The starting design was a 79-residue helical minibinder modelled against peptidoglycan-associated lipoprotein from Gammaproteobacteria.

Target sequence: MSINKLGKGLVVLASATFLFACAGSDDSSSQDTVPVVQEPTQPTVVTPPPKSPEELAKEANDAARQARTVYFDFDDDTVKAEGRTLLEAHAWFLSKPENAGVVVEVQGHCDERGTPAYNLALGERRAKAVAQILMLNGVQASQIKTVSHGEEKPANPGHDEAAWEENRRGVLVYEG

Starting binder sequence: SELEMYREFSKVLESGDYESNEDVYLALREVAFEHPDASPEVKEMLKNLKENAEKDPEKFEELADEFKEYAEERIEELQ

This is the structural model for those sequences.
Amino acid sequence: MSINKLGKGLVVLASATFLFACAGSDDSSSQDTVPVVQEPTQPTVVTPPPKSPEELAKEANDAARQARTVYFDFDDDTVKAEGRTLLEAHAWFLSKPENAGVVVEVQGHCDERGTPAYNLALGERRAKAVAQILMLNGVQASQIKTVSHGEEKPANPGHDEAAWEENRRGVLVYEG
Amino acid sequence: SELEMYREFSKVLESGDYESNEDVYLALREVAFEHPDASPEVKEMLKNLKENAEKDPEKFEELADEFKEYAEERIEELQ
């Protein structure tokens, strides 16, 4: 009873077998749910047709784009991996031809430490770092505005590390 | 001037009145902000201080001492 006997053949055949075994009957396990929708006089629960891969991708993207804030480390303007993932979702949306007219404002923010002049410049670098990632992922420069608020608009006005972490951020604000 | 920058670095690093290593770093950062043509060596030393200000106080102190020695050497060379 070896791995070769079961593992590799089953994995490949399982992919194809899932599709064939599900052609009519597996569909009946959940999607075939019977109460086919098209009949308006049916008293039963009407199940919508299965969503296409494109519809599923759009729904996932819509959910992912609800997150609009990227966070930065102390005195840093590098977008971290979490932030890159968030920005890729926004870029996927913004780069669609039908969304070429959609504009996002990228607002850079800092914690309170340091001078207002330094933090205005740091906020601008943070906003531009976010904008650059969007453009590298296909967003047009005309769709992006950058602004720095420096330390002037804290998300948390506290004076400790927990507050400062919340304030070191870049925020995507869609116009319209 | 470059000489003025190193003198200000030295002044920050001689001071004992900062509440944390992060505050020391922020003061050095402000000096460098006023001198945007700081050398690559200065920029690398500041980066190393930043990376250790919160995480590793003993390493920060070591790096701060090295930066102070570097600044004092540069002052001597530039006078």

All structures and binding effects described here were computed, and only experiments could confirm them.

The binder's second helix supplied most of the interface. Its Glu22, Tyr25 and Leu26 gathered around the target's Phe74, with the target's loop residues Asp75 and Arg113 alongside. Further along, the binder's Arg29 reached Asp75 and Tyr118, its Glu30 met Thr115 and Tyr118, and its Phe33 rested on a target helix. The binder's Lys50, on the third helix, also touched Asp75, while its Glu54 lay in a loop near the target's Glu161.

## Design 1: Glu54→Lys

The binder's Glu54 held a negative charge close to another on the target's Glu161. With Glu54→Lys swapped in, the design ended up a stronger predicted binder than the starting one. The lysine formed a salt bridge with Glu161, so the gain probably came from turning repulsion into attraction. This design became the current lead.

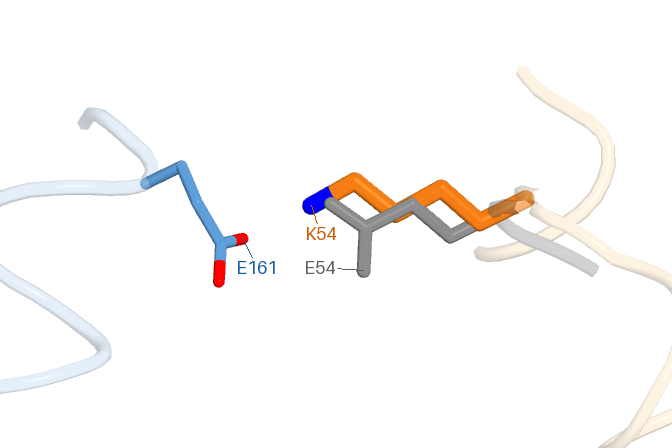
Glu54→Lys beside the target's Glu161, with the old side chain in gray, the new one in orange and the target residue in blue. Here and below, any dashes link polar atoms that lie close in one sampled model; the text counts only contacts that most of the models share.

## Design 2: Leu26→Ile

The binder's Leu26 lay against the target's Phe74 and Arg113. Once Leu26→Ile was introduced, predicted binding improved greatly. Isoleucine kept both partners, and the binder's Arg29 gained a hydrogen bond to the Arg113 backbone. Branching closer to the main chain may have seated the helix better, though the contacts hardly explain so large a gain. The current lead now carried both Lys54 and Ile26.

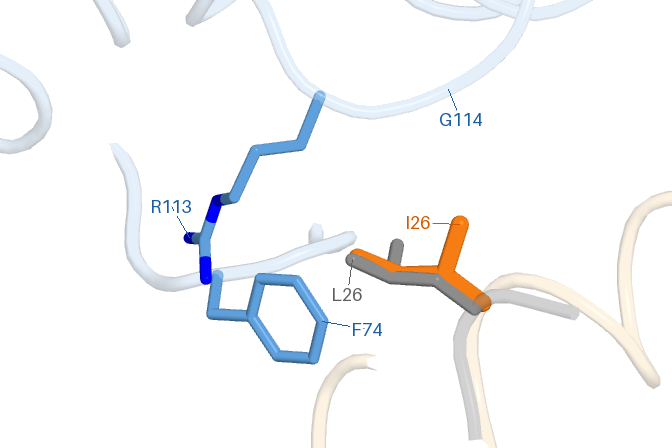
Leu26→Ile with the target's Phe74, Arg113 and Gly114.

## Design 3: Arg29→Ala

The binder's Arg29 touched the target's Asp75 and Tyr118, made a salt bridge with Asp75 and hydrogen-bonded to the Arg113 backbone. Arg29→Ala sent predicted binding downward. Alanine retained only the Tyr118 contact, and the binder's Glu30 lost a hydrogen bond to the target's Thr115. A new salt bridge from the binder's Lys50 to the target's Asp76 apparently could not compensate.

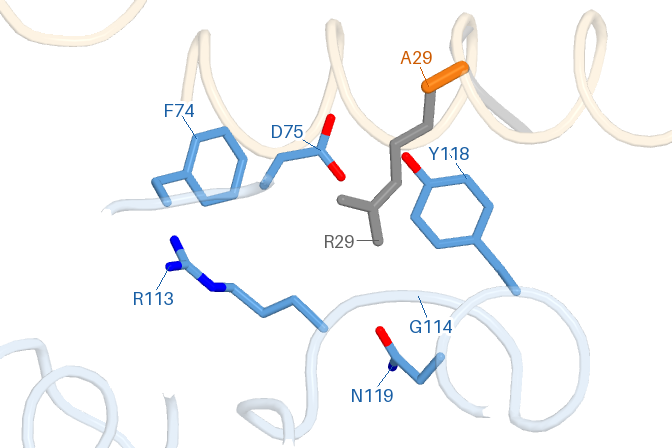
Arg29→Ala among target residues including Asp75, Arg113 and Tyr118.

## Design 4: Phe33→Val

The binder's Phe33 covered Ala117, Tyr118 and Ala121 on the target helix. Set against the current lead, the predicted affinity of the Phe33→Val variant came out behind. Valine reached only Tyr118, and appeared too short to span this patch. The binder also lost Arg29's bond to the Arg113 backbone and Glu30's contact with Tyr118.

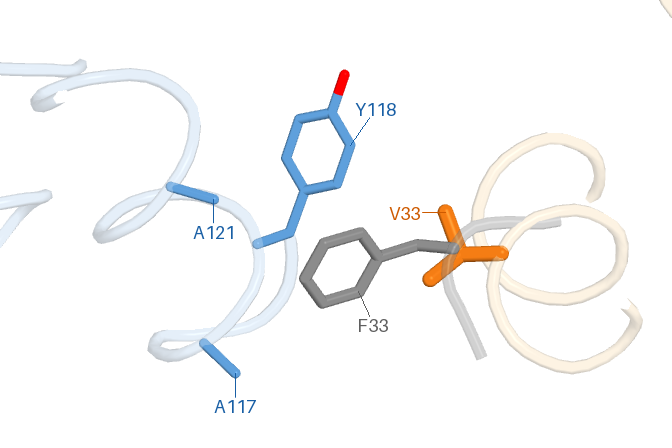
Phe33→Val facing the target's Ala117, Tyr118 and Ala121.

## Design 5: Tyr25→Ile

The binder's Tyr25 leaned on the target's Phe74 and Asp75 and hydrogen-bonded to the latter. When Tyr25→Ile was introduced, the modelled complex was about as tight as before. Isoleucine touched only Phe74, while the binder's Lys50 left Phe74 and gained a salt bridge with Asp75. That exchange may have offset the missing hydrogen bond. The current lead kept its tyrosine.

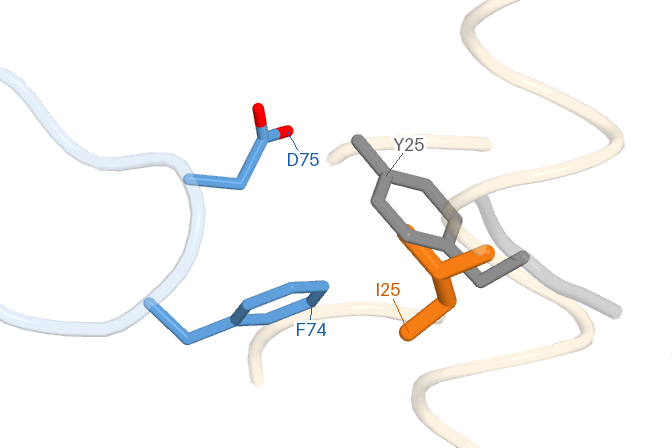
Tyr25→Ile next to the target's Phe74 and Asp75.

## Design 6: Phe33→Met

Phe33→Met put a flexible chain in place of the binder ring that spanned the target's Ala117, Tyr118 and Ala121. The computed change in binding was a large decrease. Methionine held only Tyr118, and the binder lost Arg29's bond to Arg113 along with Glu30's packing and one hydrogen bond at the target's Thr115. Hydrophobic character alone seemed insufficient here, perhaps because the flat ring also steadied its neighbours.

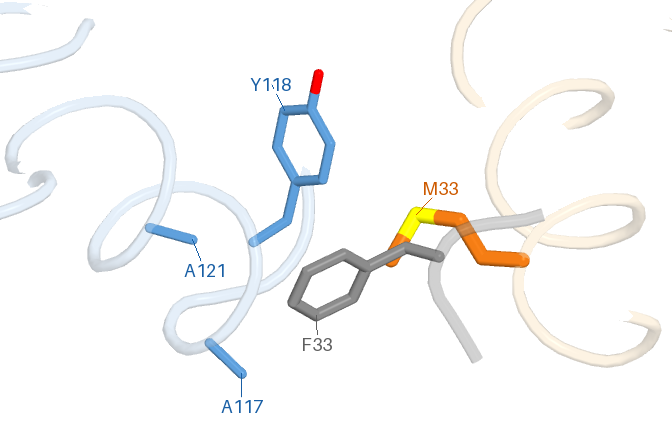
Phe33→Met with the target's Ala117, Tyr118 and Ala121.

## Design 7: Lys50→Asn

In the current lead, Lys50 lay along the target's Phe74 and Asp75 and hydrogen-bonded to the Asp75 backbone. Swapping in Lys50→Asn left a much weaker predicted binder. Asparagine scarcely reached either residue, and the binder's Glu22 lost its contact with Phe74. An amide can donate hydrogen bonds, but this one was probably on too short a side chain.

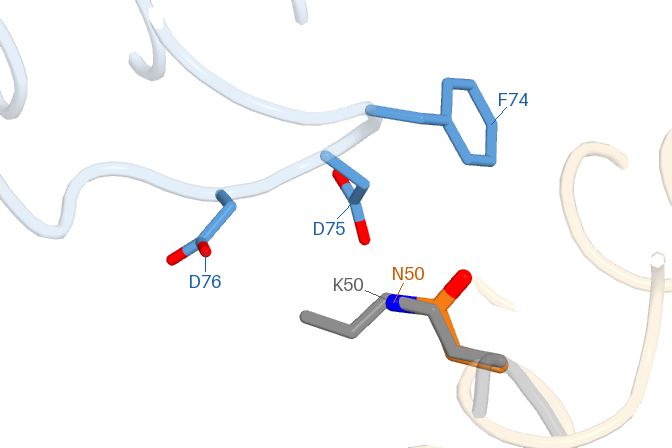
Lys50→Asn near the target's Phe74, Asp75 and Asp76.

## Design 8: Arg29→Val

The binder's Arg29 linked the target's Asp75, Arg113 and Tyr118. With Arg29→Val introduced, predicted binding weakened sharply. Valine touched Tyr118 alone, and the binder's Glu30 again lost a hydrogen bond to Thr115. A little more nonpolar bulk than alanine seemed no substitute for arginine's reach and charge.

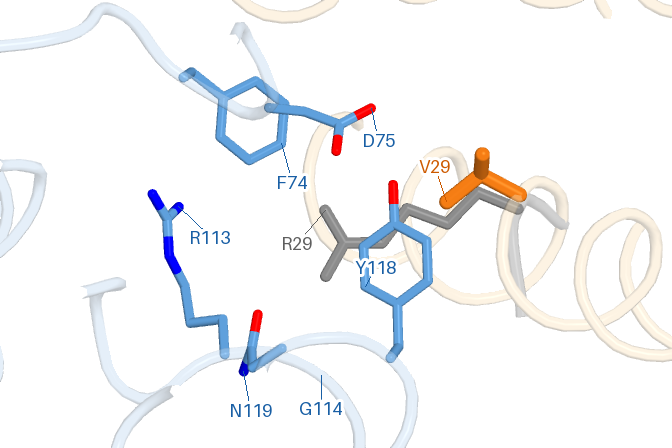
Arg29→Val among target residues including Asp75, Arg113 and Tyr118.

## Design 9: Phe33→Tyr

Phe33→Tyr added a hydroxyl to the binder ring resting on the target's Ala117, Tyr118 and Ala121. The direction of predicted binding was downward. Tyrosine kept Tyr118 but lost both alanines, and the binder's Arg29 lost its bond to Arg113. The polar tip may have been hard to accommodate against small nonpolar side chains, displacing the ring.

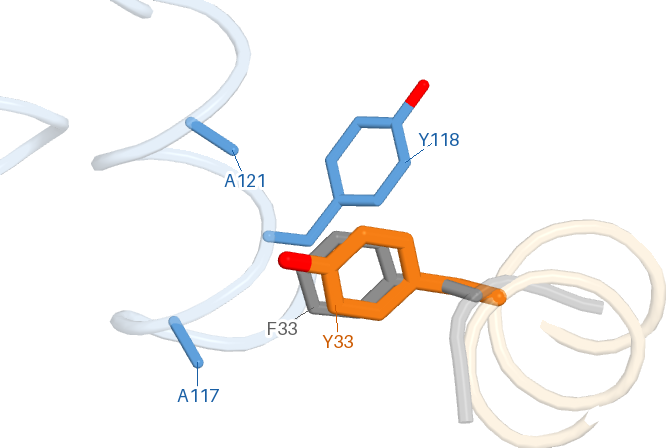
Phe33→Tyr beside the target's Ala117, Tyr118 and Ala121.

## Design 10: Tyr25→Phe

Tyr25→Phe removed the hydroxyl from a binder residue that touched the target's Phe74 and hydrogen-bonded to Asp75. Its predicted affinity came out about even with the current lead, which was retained. The ring still contacted both residues, and the binder's Lys50 gained a salt bridge with Asp75. As with isoleucine, the hydrogen bond appeared dispensable, at least when the lysine could compensate.

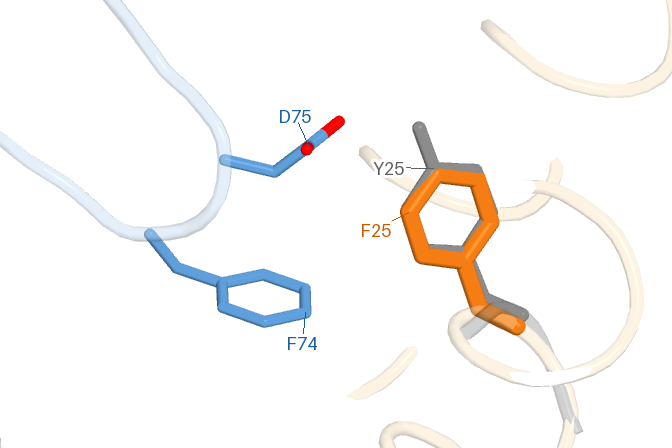
Tyr25→Phe with the target's Phe74 and Asp75.

## Design 11: Arg29→Leu

The binder's Arg29 combined polar bonds to the target's Asp75 and Arg113 with packing against Tyr118. When Arg29→Leu was introduced, the complex was predicted to be far weaker. The binder could not be placed reliably on the target, so there were no new contacts to interpret. Loss of the salt bridge was a plausible cause, in keeping with alanine and valine.

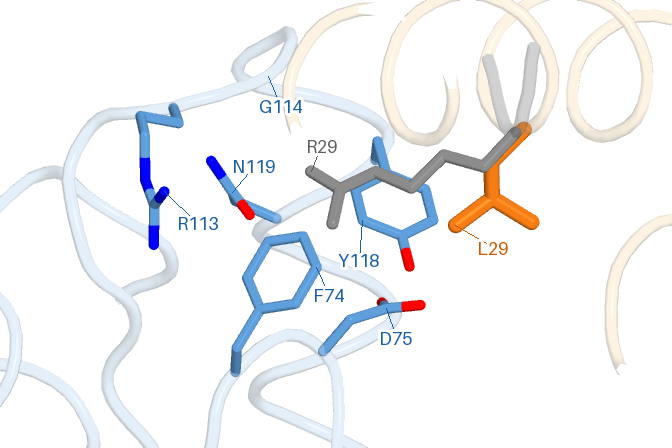
Arg29→Leu with target residues including Asp75, Arg113 and Tyr118.

## Design 12: Glu30→Leu

The binder's Glu30 hydrogen-bonded to both backbone and side chain of the target's Thr115, and touched Tyr118 too. For Glu30→Leu, the computed change in binding was a decrease. Leucine contacted the target's Gly114, Thr115 and Tyr118 but made neither bond. The binder's Arg29 also traded its bond to Arg113 for one to Tyr118 and approached the like-charged target residue Arg125. Nonpolar contact apparently did not repay these costs.

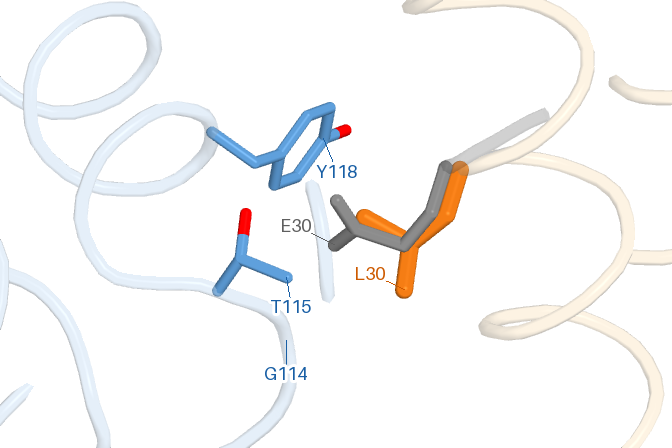
Glu30→Leu facing the target's Gly114, Thr115 and Tyr118.

## Design 13: Lys50→Arg

The binder's Lys50 touched the target's Phe74 and Asp75 and bonded to the Asp75 backbone. With Lys50→Arg swapped in, the design ended up a weaker predicted binder. Arginine kept the charge and the same contacts, so these did not explain the result. Its broader tip may simply have fitted less comfortably.

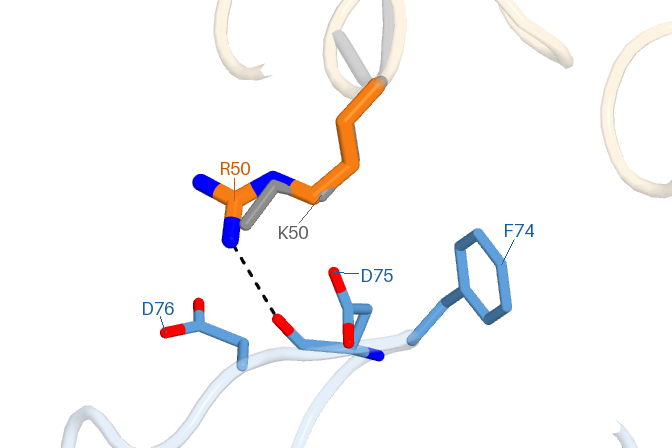
Lys50→Arg beside the target's Phe74, Asp75 and Asp76.

## Design 14: Arg29→Glu

Arg29→Glu reversed the charge of the binder residue that paired with the target's Asp75 and also met Arg113 and Tyr118. Once it was introduced, predicted binding weakened greatly. Glutamate still touched Tyr118 but placed a negative charge near Asp75, and the binder's Glu30 lost a hydrogen bond to Thr115. Repulsion probably added to the cost of the missing salt bridge.

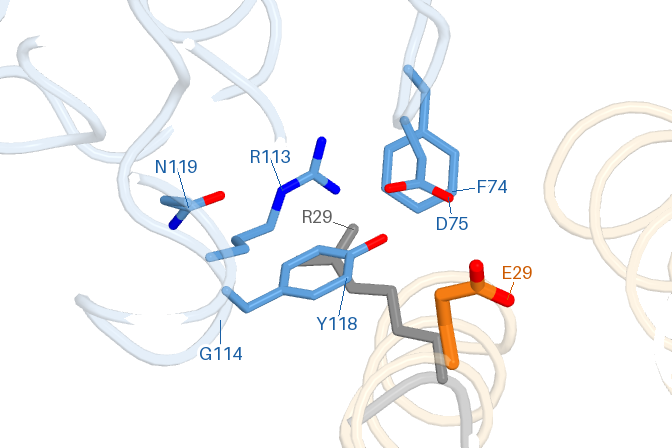
Arg29→Glu among target residues including Asp75, Arg113 and Tyr118.

## Design 15: Lys54→Arg

The binder's Lys54 formed a salt bridge with the target's Glu161. Lys54→Arg moved predicted binding in neither direction to any clear degree. Arginine preserved the bridge and added packing against Glu161, suggesting that charge mattered more than shape at this loop position. Lysine stayed in the current lead.

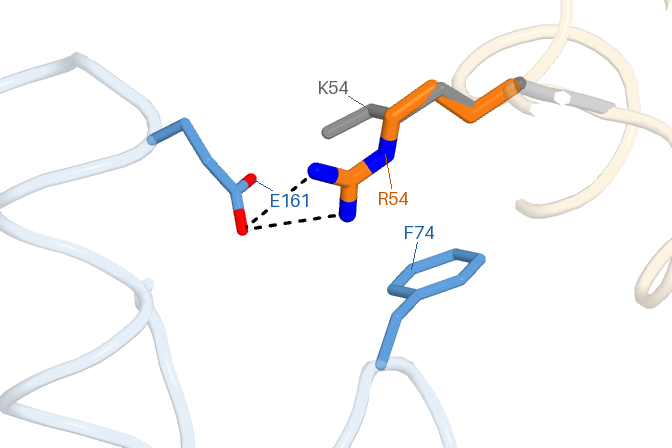
Lys54→Arg with the target's Phe74 and Glu161.

## Design 16: Glu22→Gln

The binder's Glu22 touched the target's Phe74 and made a salt bridge with Arg113, but also sat near the negative Glu161. The predicted affinity of the Glu22→Gln variant came out roughly level with the current lead. Glutamine kept the Phe74 contact and hydrogen-bonded to Arg113, so relief from repulsion may have balanced the lost bridge. The substitution was not carried forward.

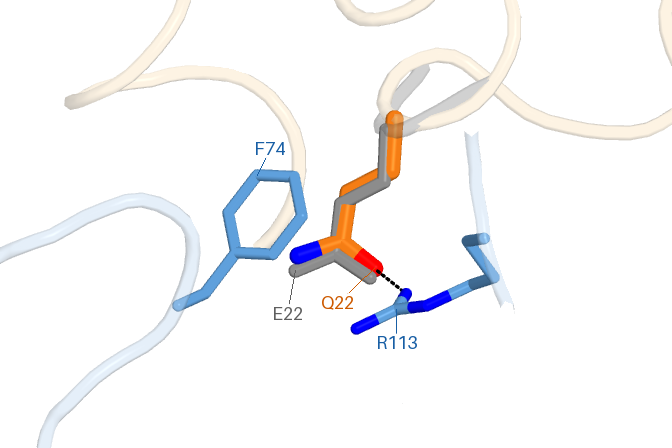
Glu22→Gln next to the target's Phe74 and Arg113.

## Design 17: Lys50→Ser

The binder's Lys50 stretched from the third helix to the target's Phe74 and Asp75. When Lys50→Ser was introduced, the modelled complex was much weaker. Serine only grazed those residues and made no bond to the Asp75 backbone. Like asparagine, it probably lacked the length and charge to engage this acidic loop.

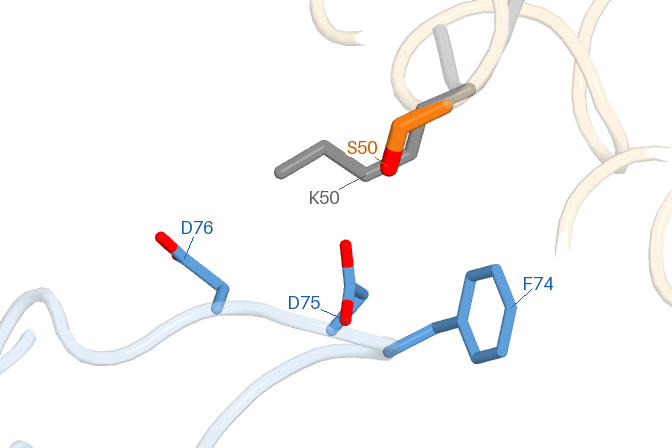
Lys50→Ser near the target's Phe74, Asp75 and Asp76.

## Design 18: Glu30→Asp

Glu30→Asp shortened by one carbon the binder side chain that bonded twice to the target's Thr115 and touched Tyr118. The computed change in binding was an increase, and this design became the current lead. Aspartate kept only the packing and backbone hydrogen bond at Thr115. The binder's Lys50 exchanged its Phe74 contact for a salt bridge with Asp75, and its Arg29 lost the bond to Arg113. A shorter acid may have given up less freedom on binding, but the contacts offered no clear explanation.

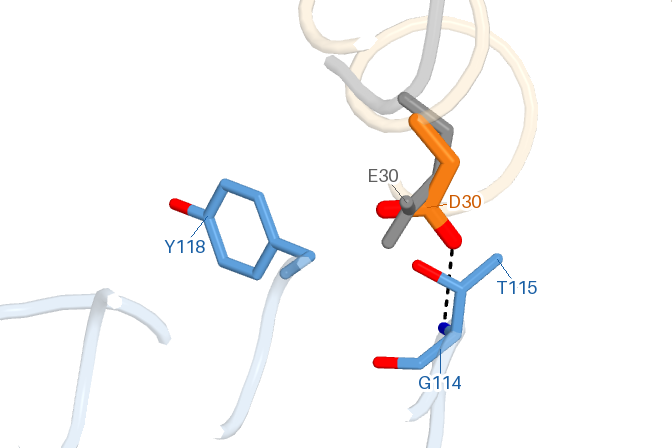
Glu30→Asp with the target's Gly114, Thr115 and Tyr118.

## What the target wants from a binder

The best design overall was Design 18, carrying Leu26→Ile + Glu30→Asp + Glu54→Lys. It was predicted to bind far better than the starting design, and its interface was modelled with confidence.

Final binder sequence: SELEMYREFSKVLESGDYESNEDVYIALRDVAFEHPDASPEVKEMLKNLKENAKKDPEKFEELADEFKEYAEERIEELQ

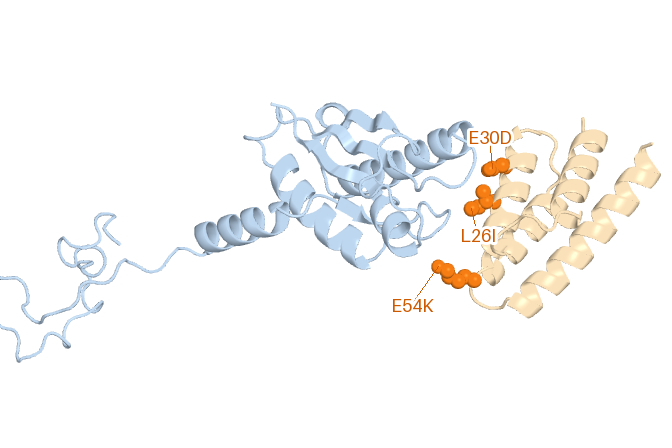
The whole final complex, with the target in pale blue, the binder in pale orange and the substituted side chains Ile26, Asp30 and Lys54 as orange spheres.

The predictions favored long, positively charged binder side chains facing the target's acids. Arg29 and Lys50 converged on the target's Asp75, and every replacement tried lowered predicted binding: nonpolar or acidic residues at 29, and short polar residues or even arginine at 50. Opposite the target's Glu161, binder position 54 accepted lysine or arginine, with glutamate the residue to avoid.

Elsewhere the predictions favored particular shapes. Binder position 26 did much better with isoleucine than leucine against the target's Phe74 and Arg113. At position 33, phenylalanine covered the target's Ala117, Tyr118 and Ala121, which valine, methionine and tyrosine all failed to do. Position 30 did best with a short acid bonded to the target's Thr115 backbone, and worse with leucine, which could not make that bond.

Binder positions 22 and 25 were more forgiving, accepting glutamine at the first and isoleucine or phenylalanine at the second, all of which stayed in contact with the target's Phe74. Overall, the predictions favored preserving Arg29, Phe33 and Lys50, matching the charge of the target's Glu161, and refining the fit along the second helix through small changes in side-chain shape.